# Mutational analysis of a minibinder against a flavodoxin-like protein

The target was a bacterial flavodoxin-like domain-containing protein.

Target sequence: MKTAVIYYSRTGHSKRIAQAIGESLGVEPMNIKQKPKLSDVDLLFVVGGIYGGKSSPDLQSYMINVKNDQVNKAALVTSCMSKNTKQNEIRIVMKLNGIDVAEEEFICQGNFLFFGKGHPSDEDVNNAVAFANRMLAKQSMS

Starting binder sequence: NDEDDEEEQIRINLTRIIIKKIKEKIKQLREKKKEPPDPDPDEGKEIPKRLDRQIKEFEKELNKFQKELERLIRRFFKS

Backbone model:
Amino acid sequence: MKTAVIYYSRTGHSKRIAQAIGESLGVEPMNIKQKPKLSDVDLLFVVGGIYGGKSSPDLQSYMINVKNDQVNKAALVTSCMSKNTKQNEIRIVMKLNGIDVAEEEFICQGNFLFFGKGHPSDEDVNNAVAFANRMLAKQSMS
Amino acid sequence: NDEDDEEEQIRINLTRIIIKKIKEKIKQLREKKKEPPDPDPDEGKEIPKRLDRQIKEFEKELNKFQKELERLIRRFFKS
């Protein structure tokens, strides 16, 4: 089972989540700005934020070029400072490219009332890691 | 400012690209429905139903992205 973690982060939120997932899975998370090349990935975690209700153009542009011969299945991990907005653009682009995208999407339930400005809470990070491990377990049972 | 206009233009272009890809996918799925039915009676009934569901899902997404494109264009040219 080959896993990978990619992220795009304007404010550091998605980076922190991606780092925690990567540490738990034993892989180095990859910033899409470095234009990483993906090959033979069985399960890809795509960690992204929502800006103005949408995924970033950078992440959309990167994902348009990721094909199903590079990635078998994907799961979306969403860093969201507003209510329950998902990475809809990323999901449709991956589906158009034939990638099996897990229906369950992790959405950050961050506590932005604290002075931890620009950072998800420790609880959000732990929950994202738990989600990633659940998705990995599902893939091994299927 | 010029950076905001550049990002809005990128969003418009991406939305156009995604719309084109959805239209192409719908066309591919419709062409697949024209193929002769699978001789297995269960597959012959199930495959067309799956294709219909996929087409409906992509048609719903197409409508959403077309409305978003209209909104982006209207906002961009009002500024």

All structures and binding outcomes were predicted from modelled interfaces, and none was measured.

## 1. I18→F

In the starting design, which served as the first baseline, I18 on the binder's first helix rested against target V93. Replacing it with phenylalanine left predicted binding unchanged. The ring retained that contact and also reached target I64 and E89, suggesting that the site had room for more bulk but did not reward it.

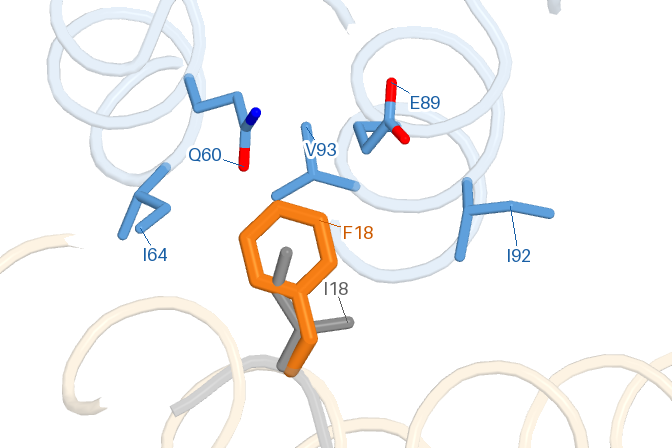
I18→F near target Q60, I64, E89, I92 and V93, with the old side chain gray, the new one orange and target residues blue. In every panel, a dashed line is a polar contact in that particular model; the description keeps to bonds found in a majority of the models.

## 2. E61→D

Binder E61, on the second helix, lay against target I92. Shortening it to aspartate was predicted to be tolerated, and the baseline stood. D61 kept the contact and formed a salt bridge with target K95, while a few first-helix contacts shifted. Either acidic side chain apparently suited the position.

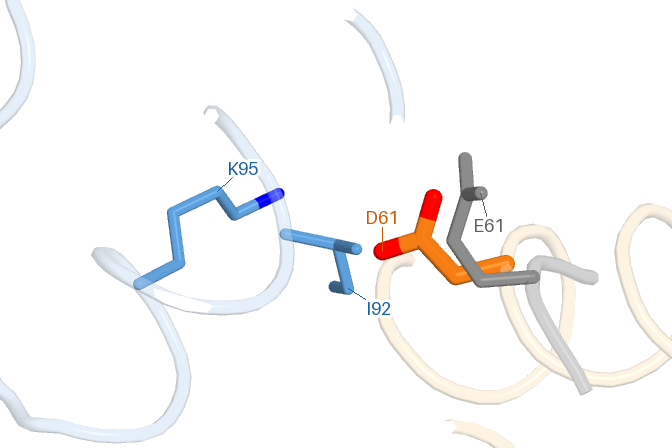
E61→D beside target I92 and K95.

## 3. L14→N

L14, on the binder's first helix, touched target P57, Q60 and S61. With asparagine in its place, predicted binding was improved, and this mutant became the baseline.

N14 formed hydrogen bonds to the backbone of target P57 and to Q60 and S61, while fitting against S61 and I64. Elsewhere, binder I10 met target P57, binder I17 met target I64, and binder K21 hydrogen-bonded to target N97. Binder E61 and E68 loosened from target I92 and K54, respectively. The likely explanation was that an amide, which both donates and accepts hydrogen bonds, satisfied polar groups that the similarly sized leucine could only cover.

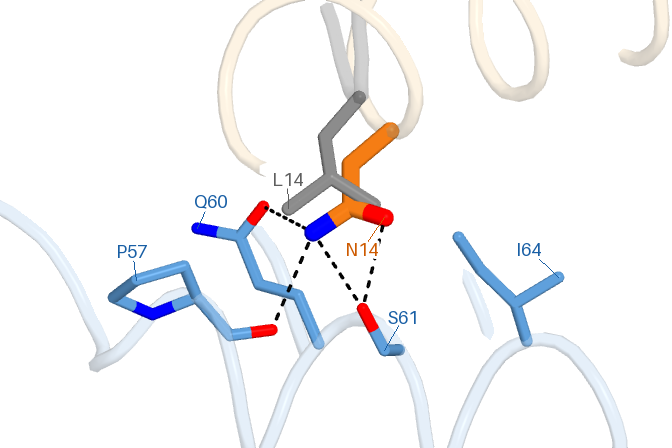
L14→N among target P57, Q60, S61 and I64.

## 4. R11→W

First-helix R11 contacted target P57 and sat near the like charge of target R10. Tryptophan here gave about the same predicted affinity and was not retained. It lay against target K54 and P57 and hydrogen-bonded to the backbone of S55. Since removing the charge brought no clear benefit, the original repulsion was probably mild.

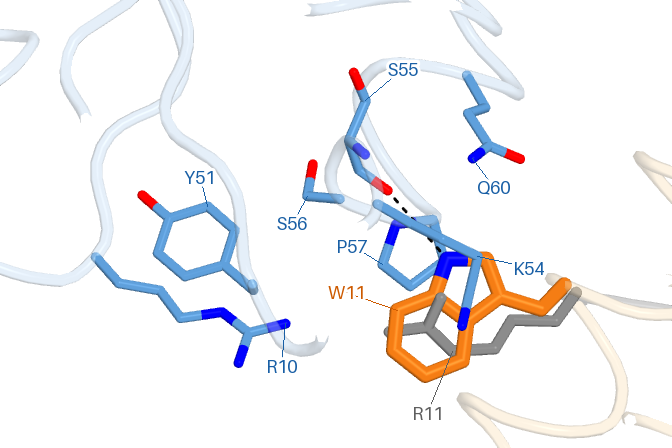
R11→W with target R10, K54, S55, P57 and their neighbours.

## 5. E7→M

Binder E7, early in the first helix, formed a salt bridge with target R10 and touched P57. Predicted binding was unchanged by mutation to methionine. M7 preserved the proline contact without the salt bridge, which suggested that the charge pair contributed little.

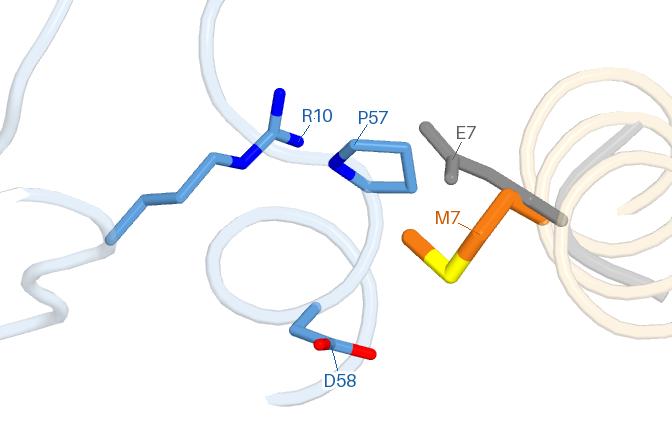
E7→M near target R10, P57 and D58.

## 6. E68→D

In the baseline, second-helix E68 only grazed target K54. The aspartate mutant was predicted to bind about equally well. D68 did form a salt bridge with the lysine, but such pairs compete with water at a protein surface and may yield little net benefit.

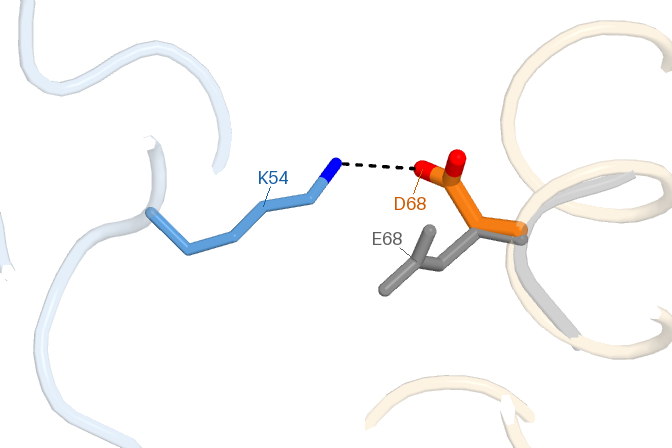
E68→D beside target K54.

## 7. E68→Q

Glutamine removed the charge of binder E68, at the fringe of target K54, while preserving its length. The mutation was predicted to be tolerated. Q68 settled against the lysine, implying that a negative charge was dispensable here.

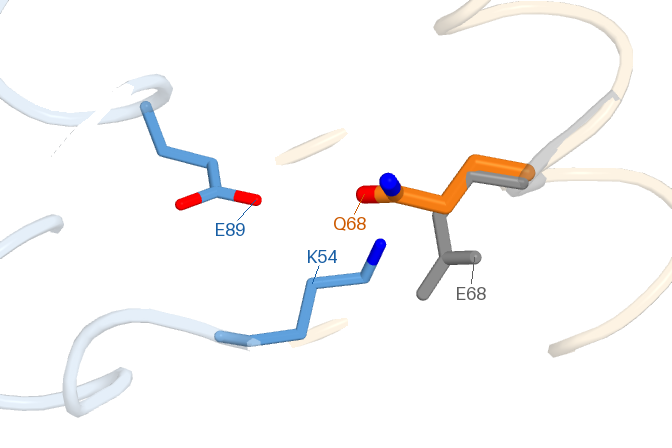
E68→Q near target K54 and E89.

## 8. E68→S

The same binder glutamate, with its marginal contact to target K54, was cut back to serine. There was neither a predicted gain nor a loss, so E68 remained. S68 scarcely reached the lysine, and the positive charge of binder R71 now lay near it. Neither length nor charge seemed to matter much at binder position 68.

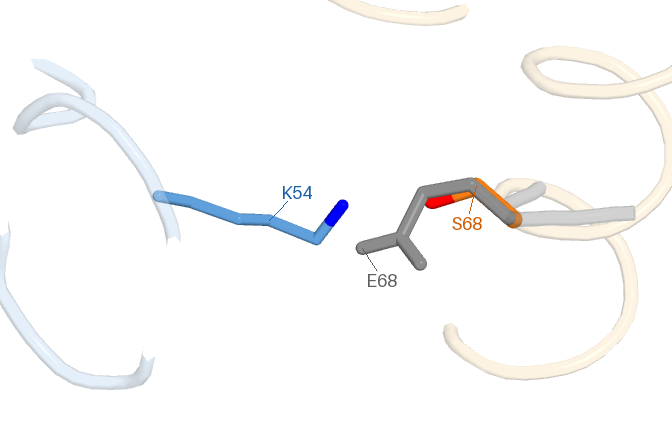
E68→S beside target K54.

## 9. E7→Y

Tyrosine replaced binder E7, which had paired with target R10 and leaned on P57. Predicted affinity was unchanged, and the glutamate stayed. Y7 still touched target P57 and hydrogen-bonded to D58. Together with the methionine mutant, this suggested that quite different side chains could serve beside the proline.

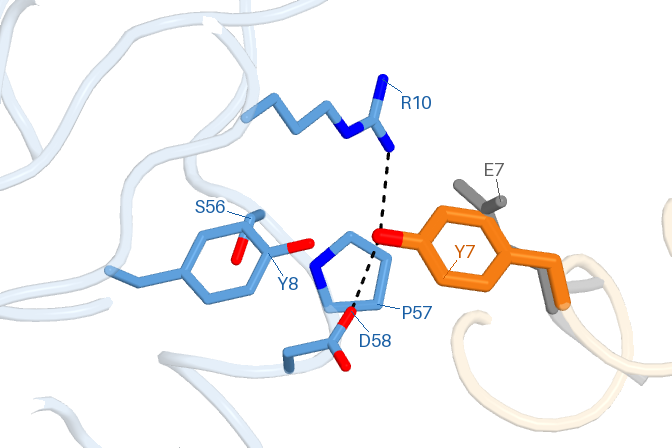
E7→Y among target Y8, R10, S56, P57 and D58.

## 10. K23→P

K23, on the binder's first helix, had no persistent contact with the target. The proline mutant was predicted to bind better and became the baseline, now carrying L14→N + K23→P.

P23 made no lasting contact either, but the interface shifted elsewhere. Binder E57 gained a salt bridge with target K95, and binder E61 returned to target I92 as binder F58 left it. Binder K21 lost its hydrogen bond to target N97 and approached the like charge of target K67. Proline lacks the backbone hydrogen needed for regular helical bonding, so it may have altered how the helices were presented. The contacts alone did not establish the cause.

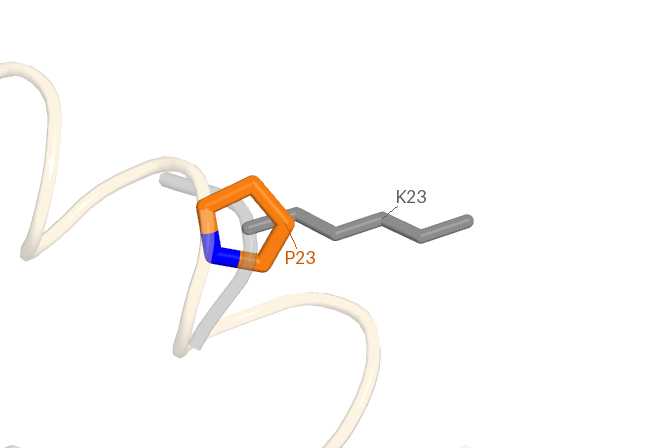
K23→P, with no target residue close enough to be drawn.

## 11. I55→M

Binder I55, on the second helix, did not consistently touch the target. Methionine was predicted to be tolerated but was not adopted. It also stayed out of the interface, which probably explained the lack of effect.

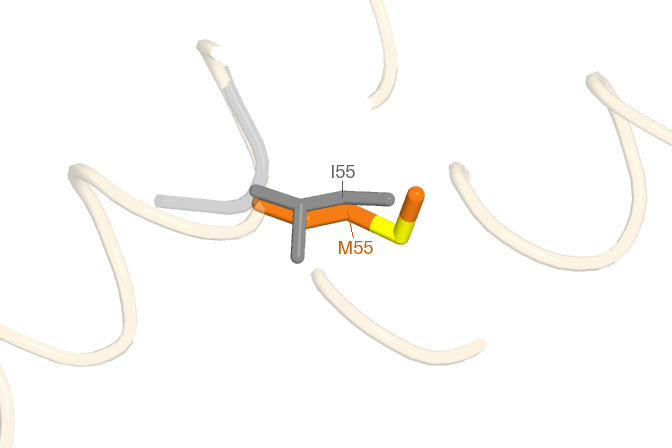
I55→M, with no target residue within drawing range.

## 12. K21→M

First-helix K21 lay near another positive side chain, target K67. Exchanging it for methionine left predicted binding unchanged. M21 removed the charge and made a hydrophobic contact with target L96. Both changes looked favorable, and the contacts did not explain why neither helped.

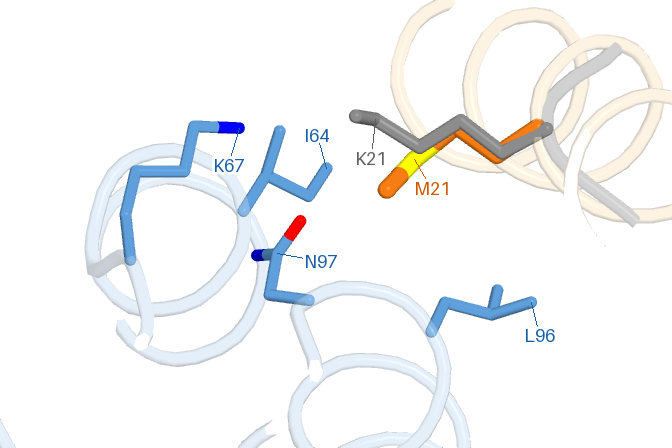
K21→M near target I64, K67, L96 and N97.

## 13. E61→K

In this baseline, binder E61 hydrogen-bonded to target N88 and rested on I92. Reversing its charge with lysine caused a large predicted loss. The mutant could not be placed reliably on the target, so its contacts were unknown. Loss of the hydrogen bond and repulsion from nearby target R91 and K95 were plausible causes.

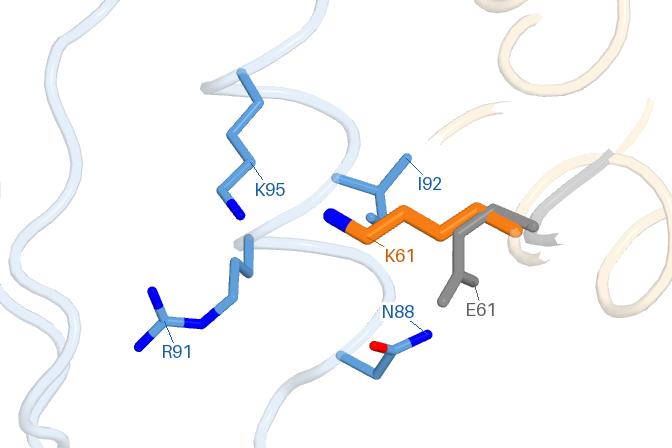
E61→K laid onto the baseline pose, with target N88, R91, I92 and K95.

## 14. F77→L

F77, near the end of the binder's second helix, lacked any stable target contact. Predicted affinity was about the same with leucine, and the baseline was kept. L77 likewise did not engage the target, so the aromatic ring appeared unnecessary for the interface.

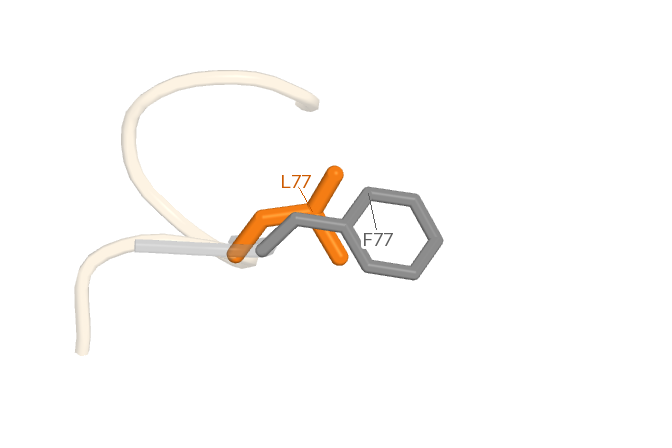
F77→L, with no target residue near enough to show.

## 15. E61→R

Arginine was substituted for binder E61, the partner of target N88 and I92. This was predicted to be severely damaging. R61 still touched target I92 but made no hydrogen bond to N88, and binder I17 lost contact with target I64. As with lysine, a positive charge seemed poorly suited to a surface bearing target R91 and K95.

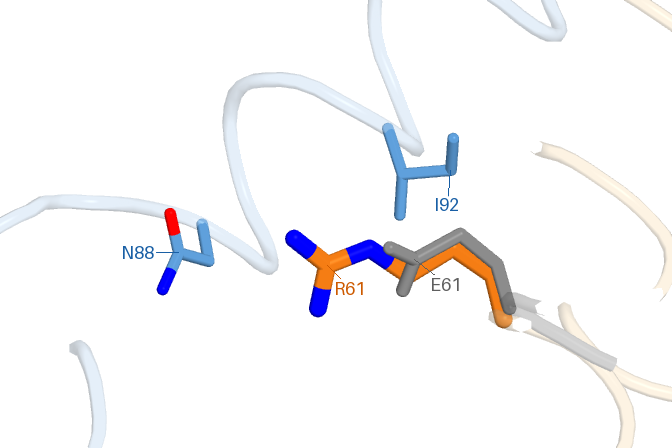
E61→R beside target N88 and I92.

## 16. N14→R

Binder N14 hydrogen-bonded to target Q60, S61 and the P57 backbone, and also touched I64. With arginine, predicted affinity was far lower. R14 lay across target P57, Q60 and S61 but kept only the hydrogen bond to Q60. Binder E7, I10 and R11 all lost contact with target P57, suggesting that the long side chain pushed this stretch of helix away.

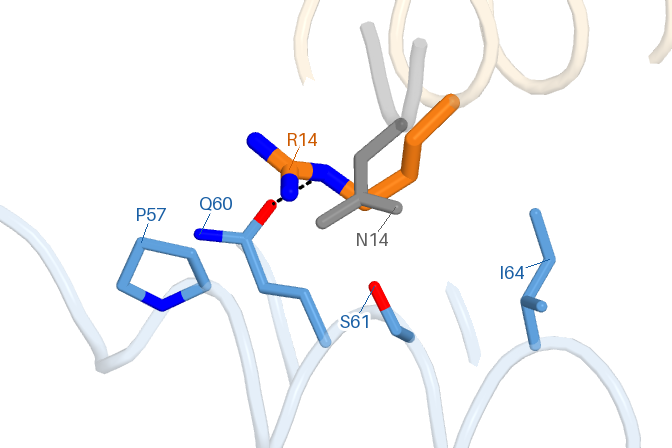
N14→R among target P57, Q60, S61 and I64.

## 17. E61→M

Binder E61, in contact with target N88 and I92, was changed to uncharged methionine. Predicted binding was reduced, though less than with lysine or arginine. M61 kept the contact with target I92 but not the bond to N88, while binder K21 regained its bond to target N97. Given the tolerance of aspartate on an earlier baseline, the series suggested that losing the acid was costly and reversing its charge more so.

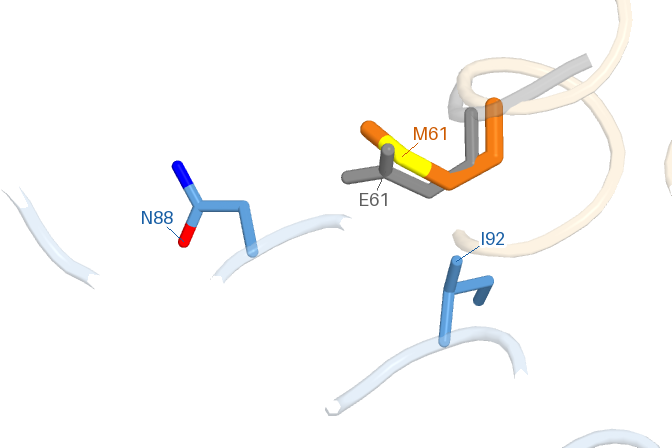
E61→M beside target N88 and I92.

## 18. N14→D

Aspartate preserved the shape of binder N14 but replaced the amide that had bonded to target P57, Q60 and S61. The mutant was predicted to bind worse. D14 touched target S61 and I64 but hydrogen-bonded only to S61, and binder I10 and I17 lost their contacts with target P57 and I64. A carboxylate cannot donate a hydrogen bond to a backbone carbonyl, which probably contributed to the loss.

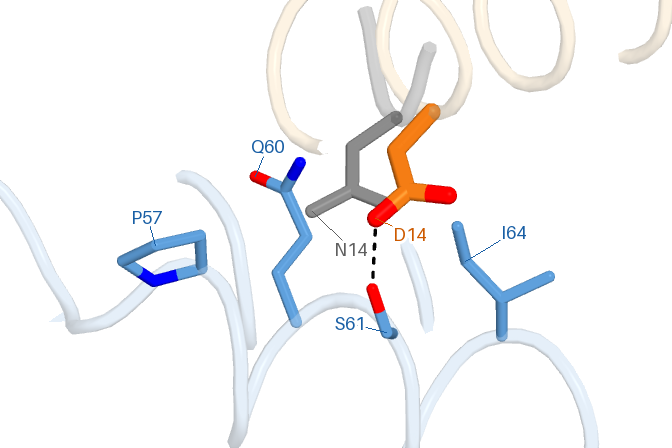
N14→D among target P57, Q60, S61 and I64.

## The final design and the target's preferences

The best design was L14→N + K23→P. It had a confidently modelled interface and was predicted to bind far better than the starting design.

Final binder sequence: NDEDDEEEQIRINNTRIIIKKIPEKIKQLREKKKEPPDPDPDEGKEIPKRLDRQIKEFEKELNKFQKELERLIRRFFKS

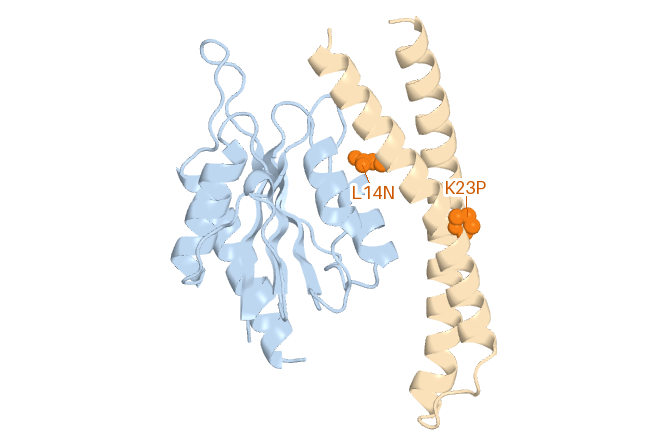
The final complex, with the target pale blue, the binder pale orange and the side chains from L14→N + K23→P as orange spheres.

In the model, the first helix carried much of the interface: binder E7, I10 and R11 gathered around target P57, binder I17 and I18 met target I64 and V93, and binder I22 and K25 covered target L96. On the second helix, binder F58 lay against target K95 and L96, binder F65 met target E89 and I92, and binder E57 paired with target K95. Many of these positions were never mutated, so their individual importance remained unknown.

The predictions most clearly favored a compact, neutral amide at binder position 14, able to bond with target P57, Q60 and S61, and an acid at binder position 61, near target N88 and K95. They also favored proline at binder position 23, apparently through an indirect effect that may be specific to this scaffold. They argued against arginine or aspartate at binder position 14, and against methionine or, especially, a positive charge at 61. Binder positions 7, 11, 18, 21, 55, 68 and 77 tolerated the mutations tried, but none of these brought a predicted gain, even where it added contacts.